Mutations in a nanobody directed against a bacterial GNAT family acetyltransferase

Target, a bacterial acetyltransferase (GNAT) family protein: MRQIEIVQAGIESLEMLMEWRMEVLRHVFVLPEDASIEELERANLRYYRQQIPQGGHVACFARVDGETVGCGGVCIYEEMPSPDNPNGRCAYLMNIYCREPYRHQGIGRVIVRWLVGQALDRGIKKIYLETTDSGRSLYKSVGFQEMKDMMHIVY

Starting nanobody, numbered sequentially along the chain: QVQLQESGGGLVQAGGSLRLSCAVSGSFSRIDWMGWYRQAPGKQREFVASIFSSGSTLYRDSVKGRFTISRDNAKNTVYLQMNSLKPEDTAVYYCNALVFLDGGTGTLADYWGQGTQVTVSS

Computed backbone of the complex, before any changes:
Amino acid sequence: MRQIEIVQAGIESLEMLMEWRMEVLRHVFVLPEDASIEELERANLRYYRQQIPQGGHVACFARVDGETVGCGGVCIYEEMPSPDNPNGRCAYLMNIYCREPYRHQGIGRVIVRWLVGQALDRGIKKIYLETTDSGRSLYKSVGFQEMKDMMHIVY
Amino acid sequence: QVQLQESGGGLVQAGGSLRLSCAVSGSFSRIDWMGWYRQAPGKQREFVASIFSSGSTLYRDSVKGRFTISRDNAKNTVYLQMNSLKPEDTAVYYCNALVFLDGGTGTLADYWGQGTQVTVSS
Repeated sequence: MRQIEIVQAGIESLEMLMEWRMEVLRHVFVLPEDASIEELERANLRYYRQQIPQGGHVACFARVDGETVGCGGVCIYEEMPSPDNPNGRCAYLMNIYCREPYRHQGIGRVIVRWLVGQALDRGIKKIYLETTDSGRSLYKSVGFQEMKDMMHIVY
Repeated sequence: QVQLQESGGGLVQAGGSLRLSCAVSGSFSRIDWMGWYRQAPGKQREFVASIFSSGSTLYRDSVKGRFTISRDNAKNTVYLQMNSLKPEDTAVYYCNALVFLDGGTGTLADYWGQGTQVTVSS
């Protein structure tokens, strides 16, 4: 049985949040370790500084045996209220990540479940994310389903 | 040591009802999340329903309106009321819980029950 600690990360943890966010970005985009992402780094710093204090982002770390092994976040924002989403609030999961030695041990599912709980605790029922094929089974195991009526513009 | 024990499974005719229970016992401080999964032969385990500490519930679309999840915090027990059962609901149903192992910390542990068979005949 793997014992996993989830720790919410507020603005007091900004340096660690930035370290992990940059690590996630390099892995998701398969960037070289020496790739320059200074503009993206500055943008994420501004995002955390703006959003965390006003409740627009909830972040966490996962720990095993005192070691931080994973992270996750949920972006909280508004859309126009509708019968499907009367309060107009939305939660969009991002930055779900676990370092390779700890993958496929249920840590990602615990992170995602915790973040969904944070959104639900805030009265947010419109909760979604973007995933690759490799992540699908994880999110389905928490209760996510395909969202068939979404479109985007390709440039 | 934390243990999850399911009960309430069995054989039922289509259109019938069953009520599953899952009791959590052992050394833990409190339950954060509880849920039900199911697995039919030759298929992957799939999510059925969950209930968060807030009381919020989530359901798989194919069971929404027919199944109701609830919890009794005093008994550390989650229930799954299954109505209007269909043959495709036939599976082993597993309880899953995310629990805090010690008081006041963030240490969470994920536990599974042994499963209970639900068989729905035509």

Nothing was measured in the laboratory; all structures and outcomes were computational predictions.

D110A was predicted to impair binding severely. In the parent sequence, D110 of CDR3 formed salt bridges with R109 and R113 on a target helix. Alanine cannot pair with either arginine, which probably explains why the mutant could not be placed reliably on the target.

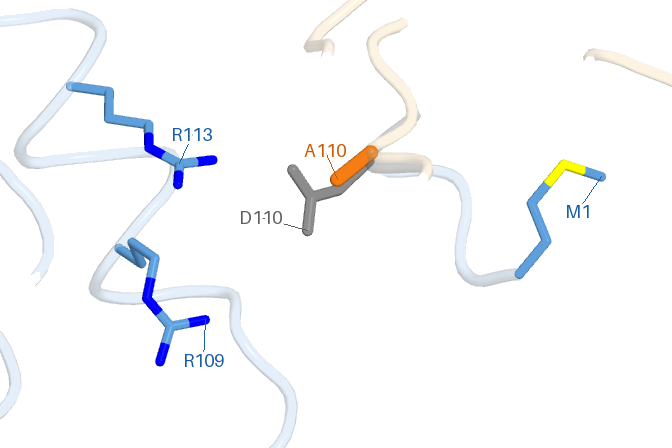
D110A near target M1, R109 and R113, with the old side chain in gray, the new one in orange and target residues in blue. These views use one predicted model apiece and draw its polar contacts as dashes; only those that persist from model to model count as bonds in the text.

S56G+G106D left the modelled hold on the target looser, with no dependable binding mode. S56 in CDR2 had rested against target L120, and G106 in CDR3 had made a backbone hydrogen bond with target I6. Glycine removed the side chain at 56, while aspartate put negative charge near target E5. Either could have contributed.

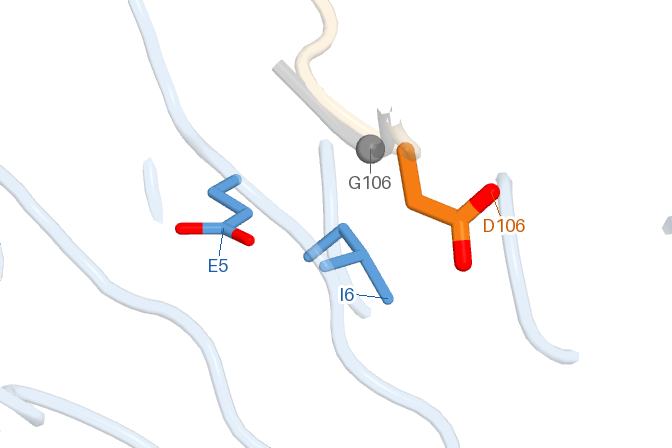
G106D beside target E5 and I6.

The N96Y mutant was expected to bind far more weakly than the parent sequence. N96 in CDR3 had hydrogen-bonded to target R109 and R113. A bulky tyrosine ring may not have fitted where the compact amide met both arginines, and the mutant's position on the target was uncertain.

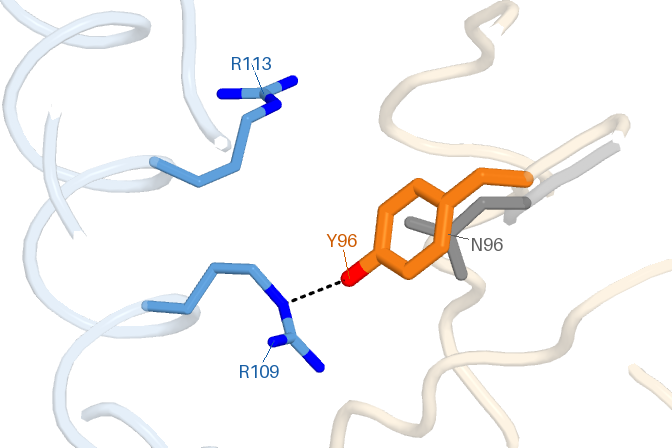
N96Y with target R109 and R113.

S56P+T107S weakened the predicted interaction and gave no trustworthy arrangement of the complex. Proline constrained the CDR2 backbone where S56 had met target L120, and serine removed a methyl group from CDR3 residue T107, which had only grazed target Q3, I4 and E5. The two effects could not be separated.

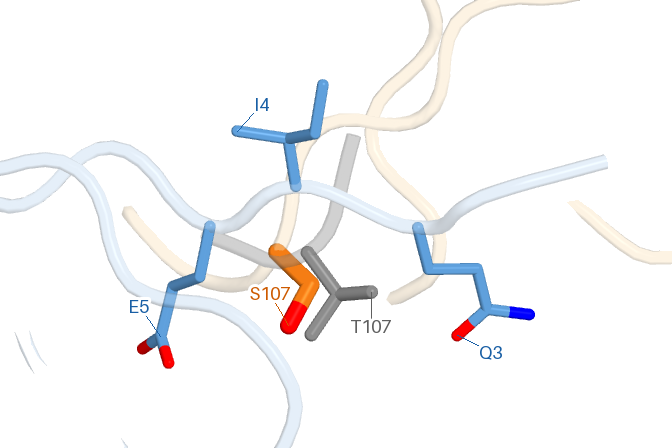
T107S alongside target Q3, I4 and E5.

Following L58S, computed binding was essentially unchanged. L58 in CDR2 had made marginal contact with target V116 and V142, whereas serine hydrogen-bonded to the backbone of target G143. Binder Y37 gained a hydrogen bond to target R113, binder L98 packed against that arginine, and a hydrogen bond to target Q145 shifted from binder D61 to the Y59 backbone. These changes brought no net benefit, and the parent sequence was kept.

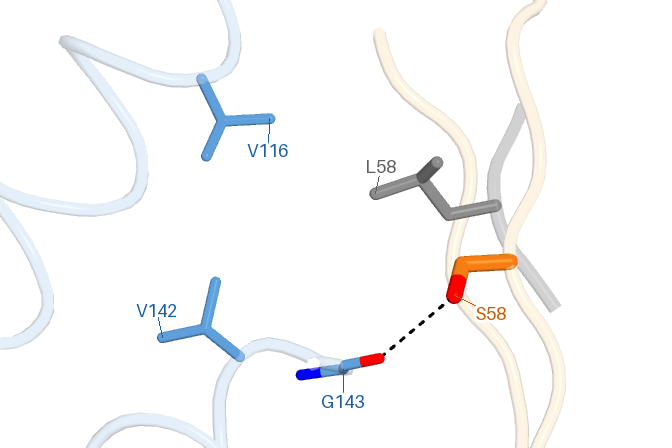
L58S near target V116, V142 and G143.

W33V produced a large predicted improvement. Valine at this CDR1 position lay against target R113, as tryptophan had. Elsewhere, the backbones of binder Y59 and D61 gained hydrogen bonds to target Q145, and binder L108 gained contact with target V110. Removing the large indole may have let the nanobody settle more closely across the surface. This mutant became the parent sequence.

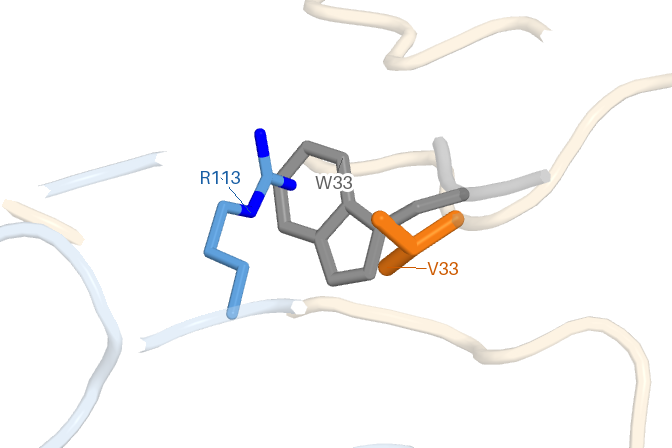
W33V next to target R113.

G106S+D110R loosened the modelled hold greatly, leaving no credible docked structure. Arginine at 110 replaced the salt bridges to target R109 and R113 with a like charge, a plausible source of repulsion. Serine at 106, where the backbone had bonded to target I6, was not tested alone, so its share was unknown.

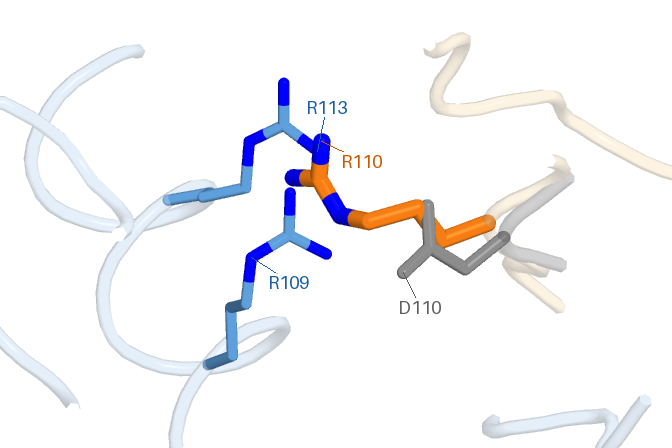
D110R near target R109 and R113, with the mutant superimposed on the earlier design's pose.

The N96H mutant was expected to bind much more weakly than the parent sequence, and its placement was unreliable. Histidine can form hydrogen bonds, but its ring is larger than the asparagine amide and presents its polar atoms differently. As with tyrosine, the likely difficulty was reproducing the bonds to target R109 and R113 in the available space.

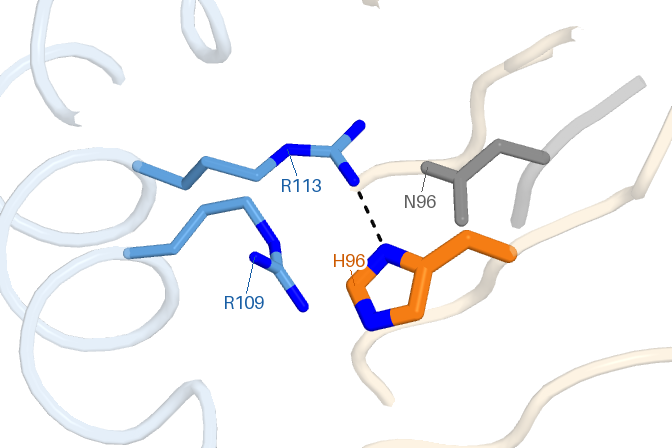
N96H with target R109 and R113.

D110W sharply weakened the predicted interaction, and no convincing complex emerged. Tryptophan can stack against arginine, but here that evidently did not make up for the lost salt bridges to target R109 and R113. Both a small and a large neutral residue had now fared poorly, pointing to charge as the requirement.

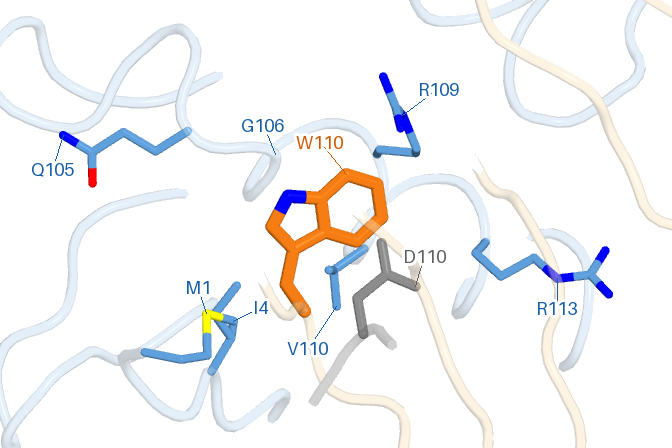
D110W among target M1, I4, R109, V110 and R113.

After M34D, the complex showed about the same computed binding. Methionine and aspartate at this CDR1 position both lay at the fringe of contact with target R113, and the new charge formed no salt bridge. Binder S54 picked up a hydrogen bond to target D121 without evident benefit. The mutation was not retained.

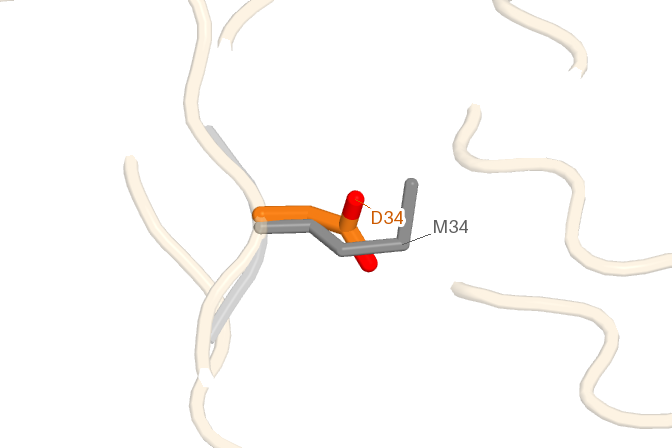
M34D, with no target residue near enough to be drawn.

G106S+D110Y caused a large predicted impairment, with the binding mode left unresolved. Tyrosine offered a hydroxyl but no negative charge to target R109 and R113. The result matched the other losses of the D110 carboxylate, although an effect of serine on the backbone pairing with target I6 could not be excluded.

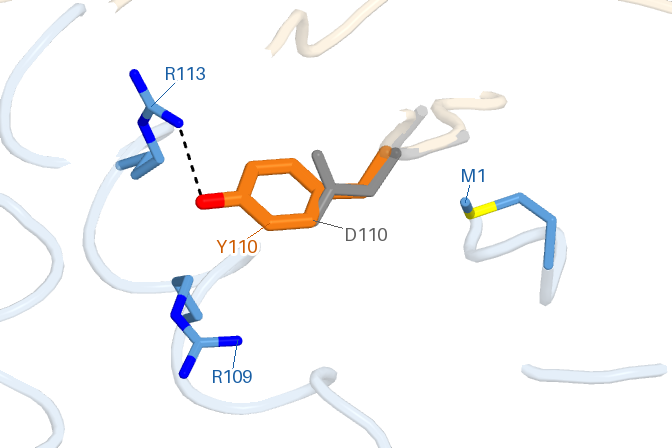
D110Y near target M1, R109 and R113.

L108Q left the modelled grip looser than that of the parent sequence. This CDR3 residue kept its backbone hydrogen bond with target I4, but glutamine lost the packing that leucine had made against target I6 and V110. A polar amide appeared poorly suited to this hydrophobic patch between a strand and a helix.

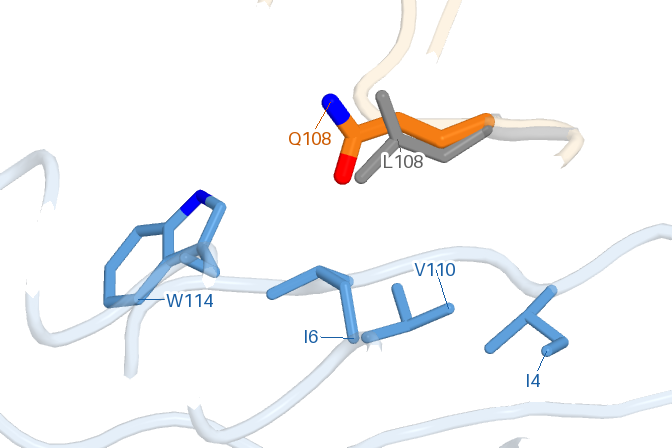
L108Q facing target I4, I6, V110 and W114.

The G106R+L108Y mutant was predicted to bind more tightly than the parent sequence. Both positions kept their backbone hydrogen bonds, to target I6 and I4 respectively. Tyrosine preserved the packing on target I6 and V110 and also reached target W114, while arginine placed positive charge near target E5. Fuller coverage of the hydrophobic patch was a plausible explanation, but neither mutation was tested alone. Both were carried forward.

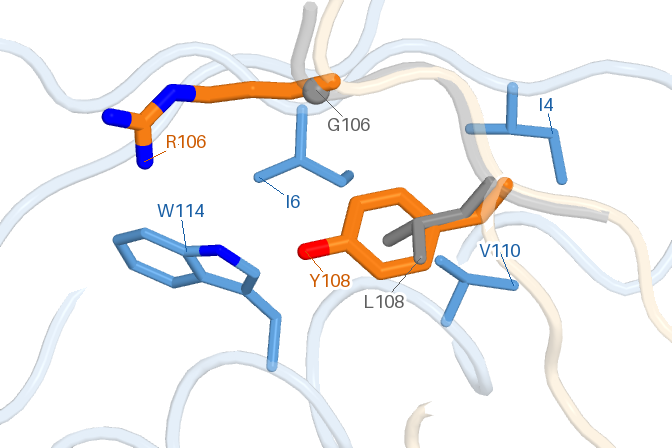
L108Y and G106R, shown with target I4, I6, V110 and W114.

F52L greatly weakened the predicted interaction, and the mutant had no well-defined position on the target. F52 in CDR2 had lain across target V116, G117 and L120. Glycine leaves a flat opening on a helix that suits an aromatic ring, and the shorter, branched leucine probably covered it poorly despite being hydrophobic.

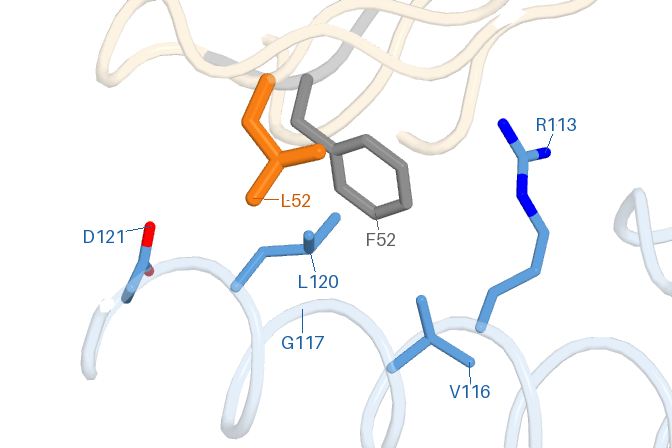
F52L near target R113, V116, G117, L120 and D121.

With F52Y, the complex showed improved computed binding. Tyrosine kept the ring against target V116, G117 and L120, and binder L98 gained packing on target V110. No hydrogen bond was identified for the added hydroxyl, so the contacts did not fully explain the gain. This mutant became the parent sequence.

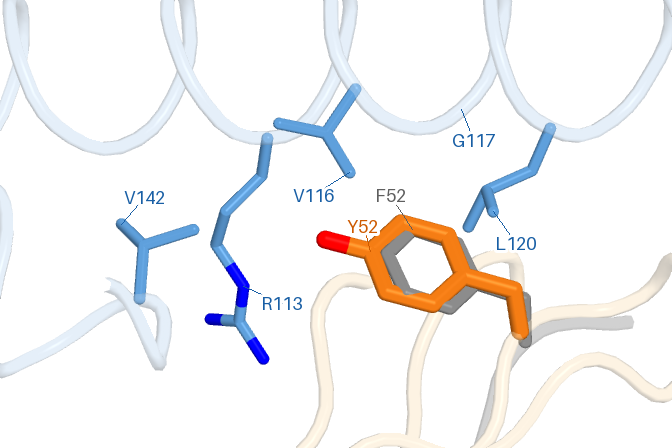
F52Y near target R113, V116, G117, L120 and V142.

D110E made no appreciable difference to predicted binding. Glutamate maintained both salt bridges to target R109 and R113, supporting the inference that charge mattered more than exact length. Binder Y37 gained a hydrogen bond to target R113, while binder N96 lost one to target R109. Aspartate was retained.

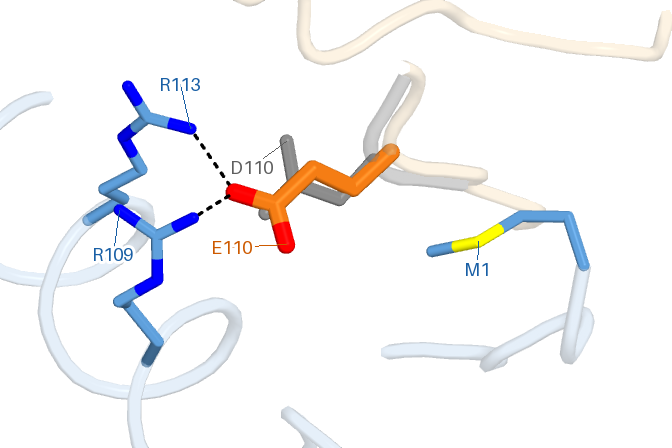
D110E with target M1, R109 and R113.

The best design carried W33V+F52Y+G106R+L108Y and was predicted to bind far better than the starting nanobody. Its confidently modelled interface also included a salt bridge from binder R106 to target E5 and a hydrogen bond from binder Y108 to target W114.

Final nanobody: QVQLQESGGGLVQAGGSLRLSCAVSGSFSRIDVMGWYRQAPGKQREFVASIYSSGSTLYRDSVKGRFTISRDNAKNTVYLQMNSLKPEDTAVYYCNALVFLDGGTRTYADYWGQGTQVTVSS

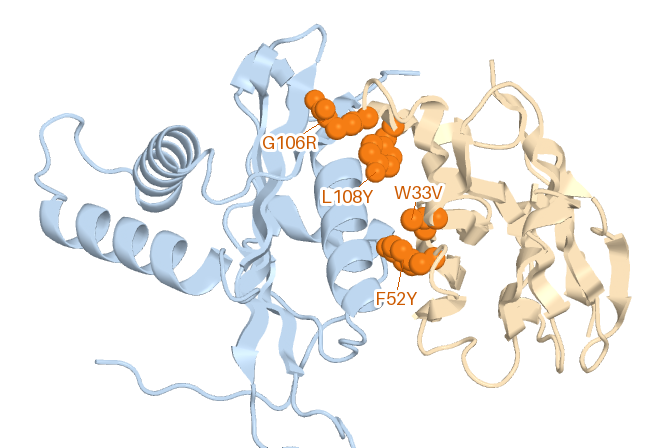
The final complex, with the target in pale blue, the binder in pale orange and side chains differing from the start as orange spheres.

Overall, the predictions favored a binder that met target R109 and R113 with a carboxylate at 110, either aspartate or glutamate, and the compact amide of N96, with valine preferred to tryptophan at 33. They favored an aromatic ring at binder position 52, best as tyrosine, over target V116, G117 and L120. In CDR3, they favored backbone pairing with target I4 and I6 and a large, mostly hydrophobic side chain at 108 against target I6, V110 and W114, with tyrosine there succeeding alongside R106. Framework residues Y37, F47 and D61 contacted the target loop and helix end from S141 to Q145 but were not varied, and binder positions 34 and 58 tolerated the one substitution tried at each. The changes to avoid, according to the predictions, were loss of negative charge at 110, rings at 96, leucine at 52 and glutamine at 108. Replacing S56 was also disfavored, although it was only tested together with other mutations.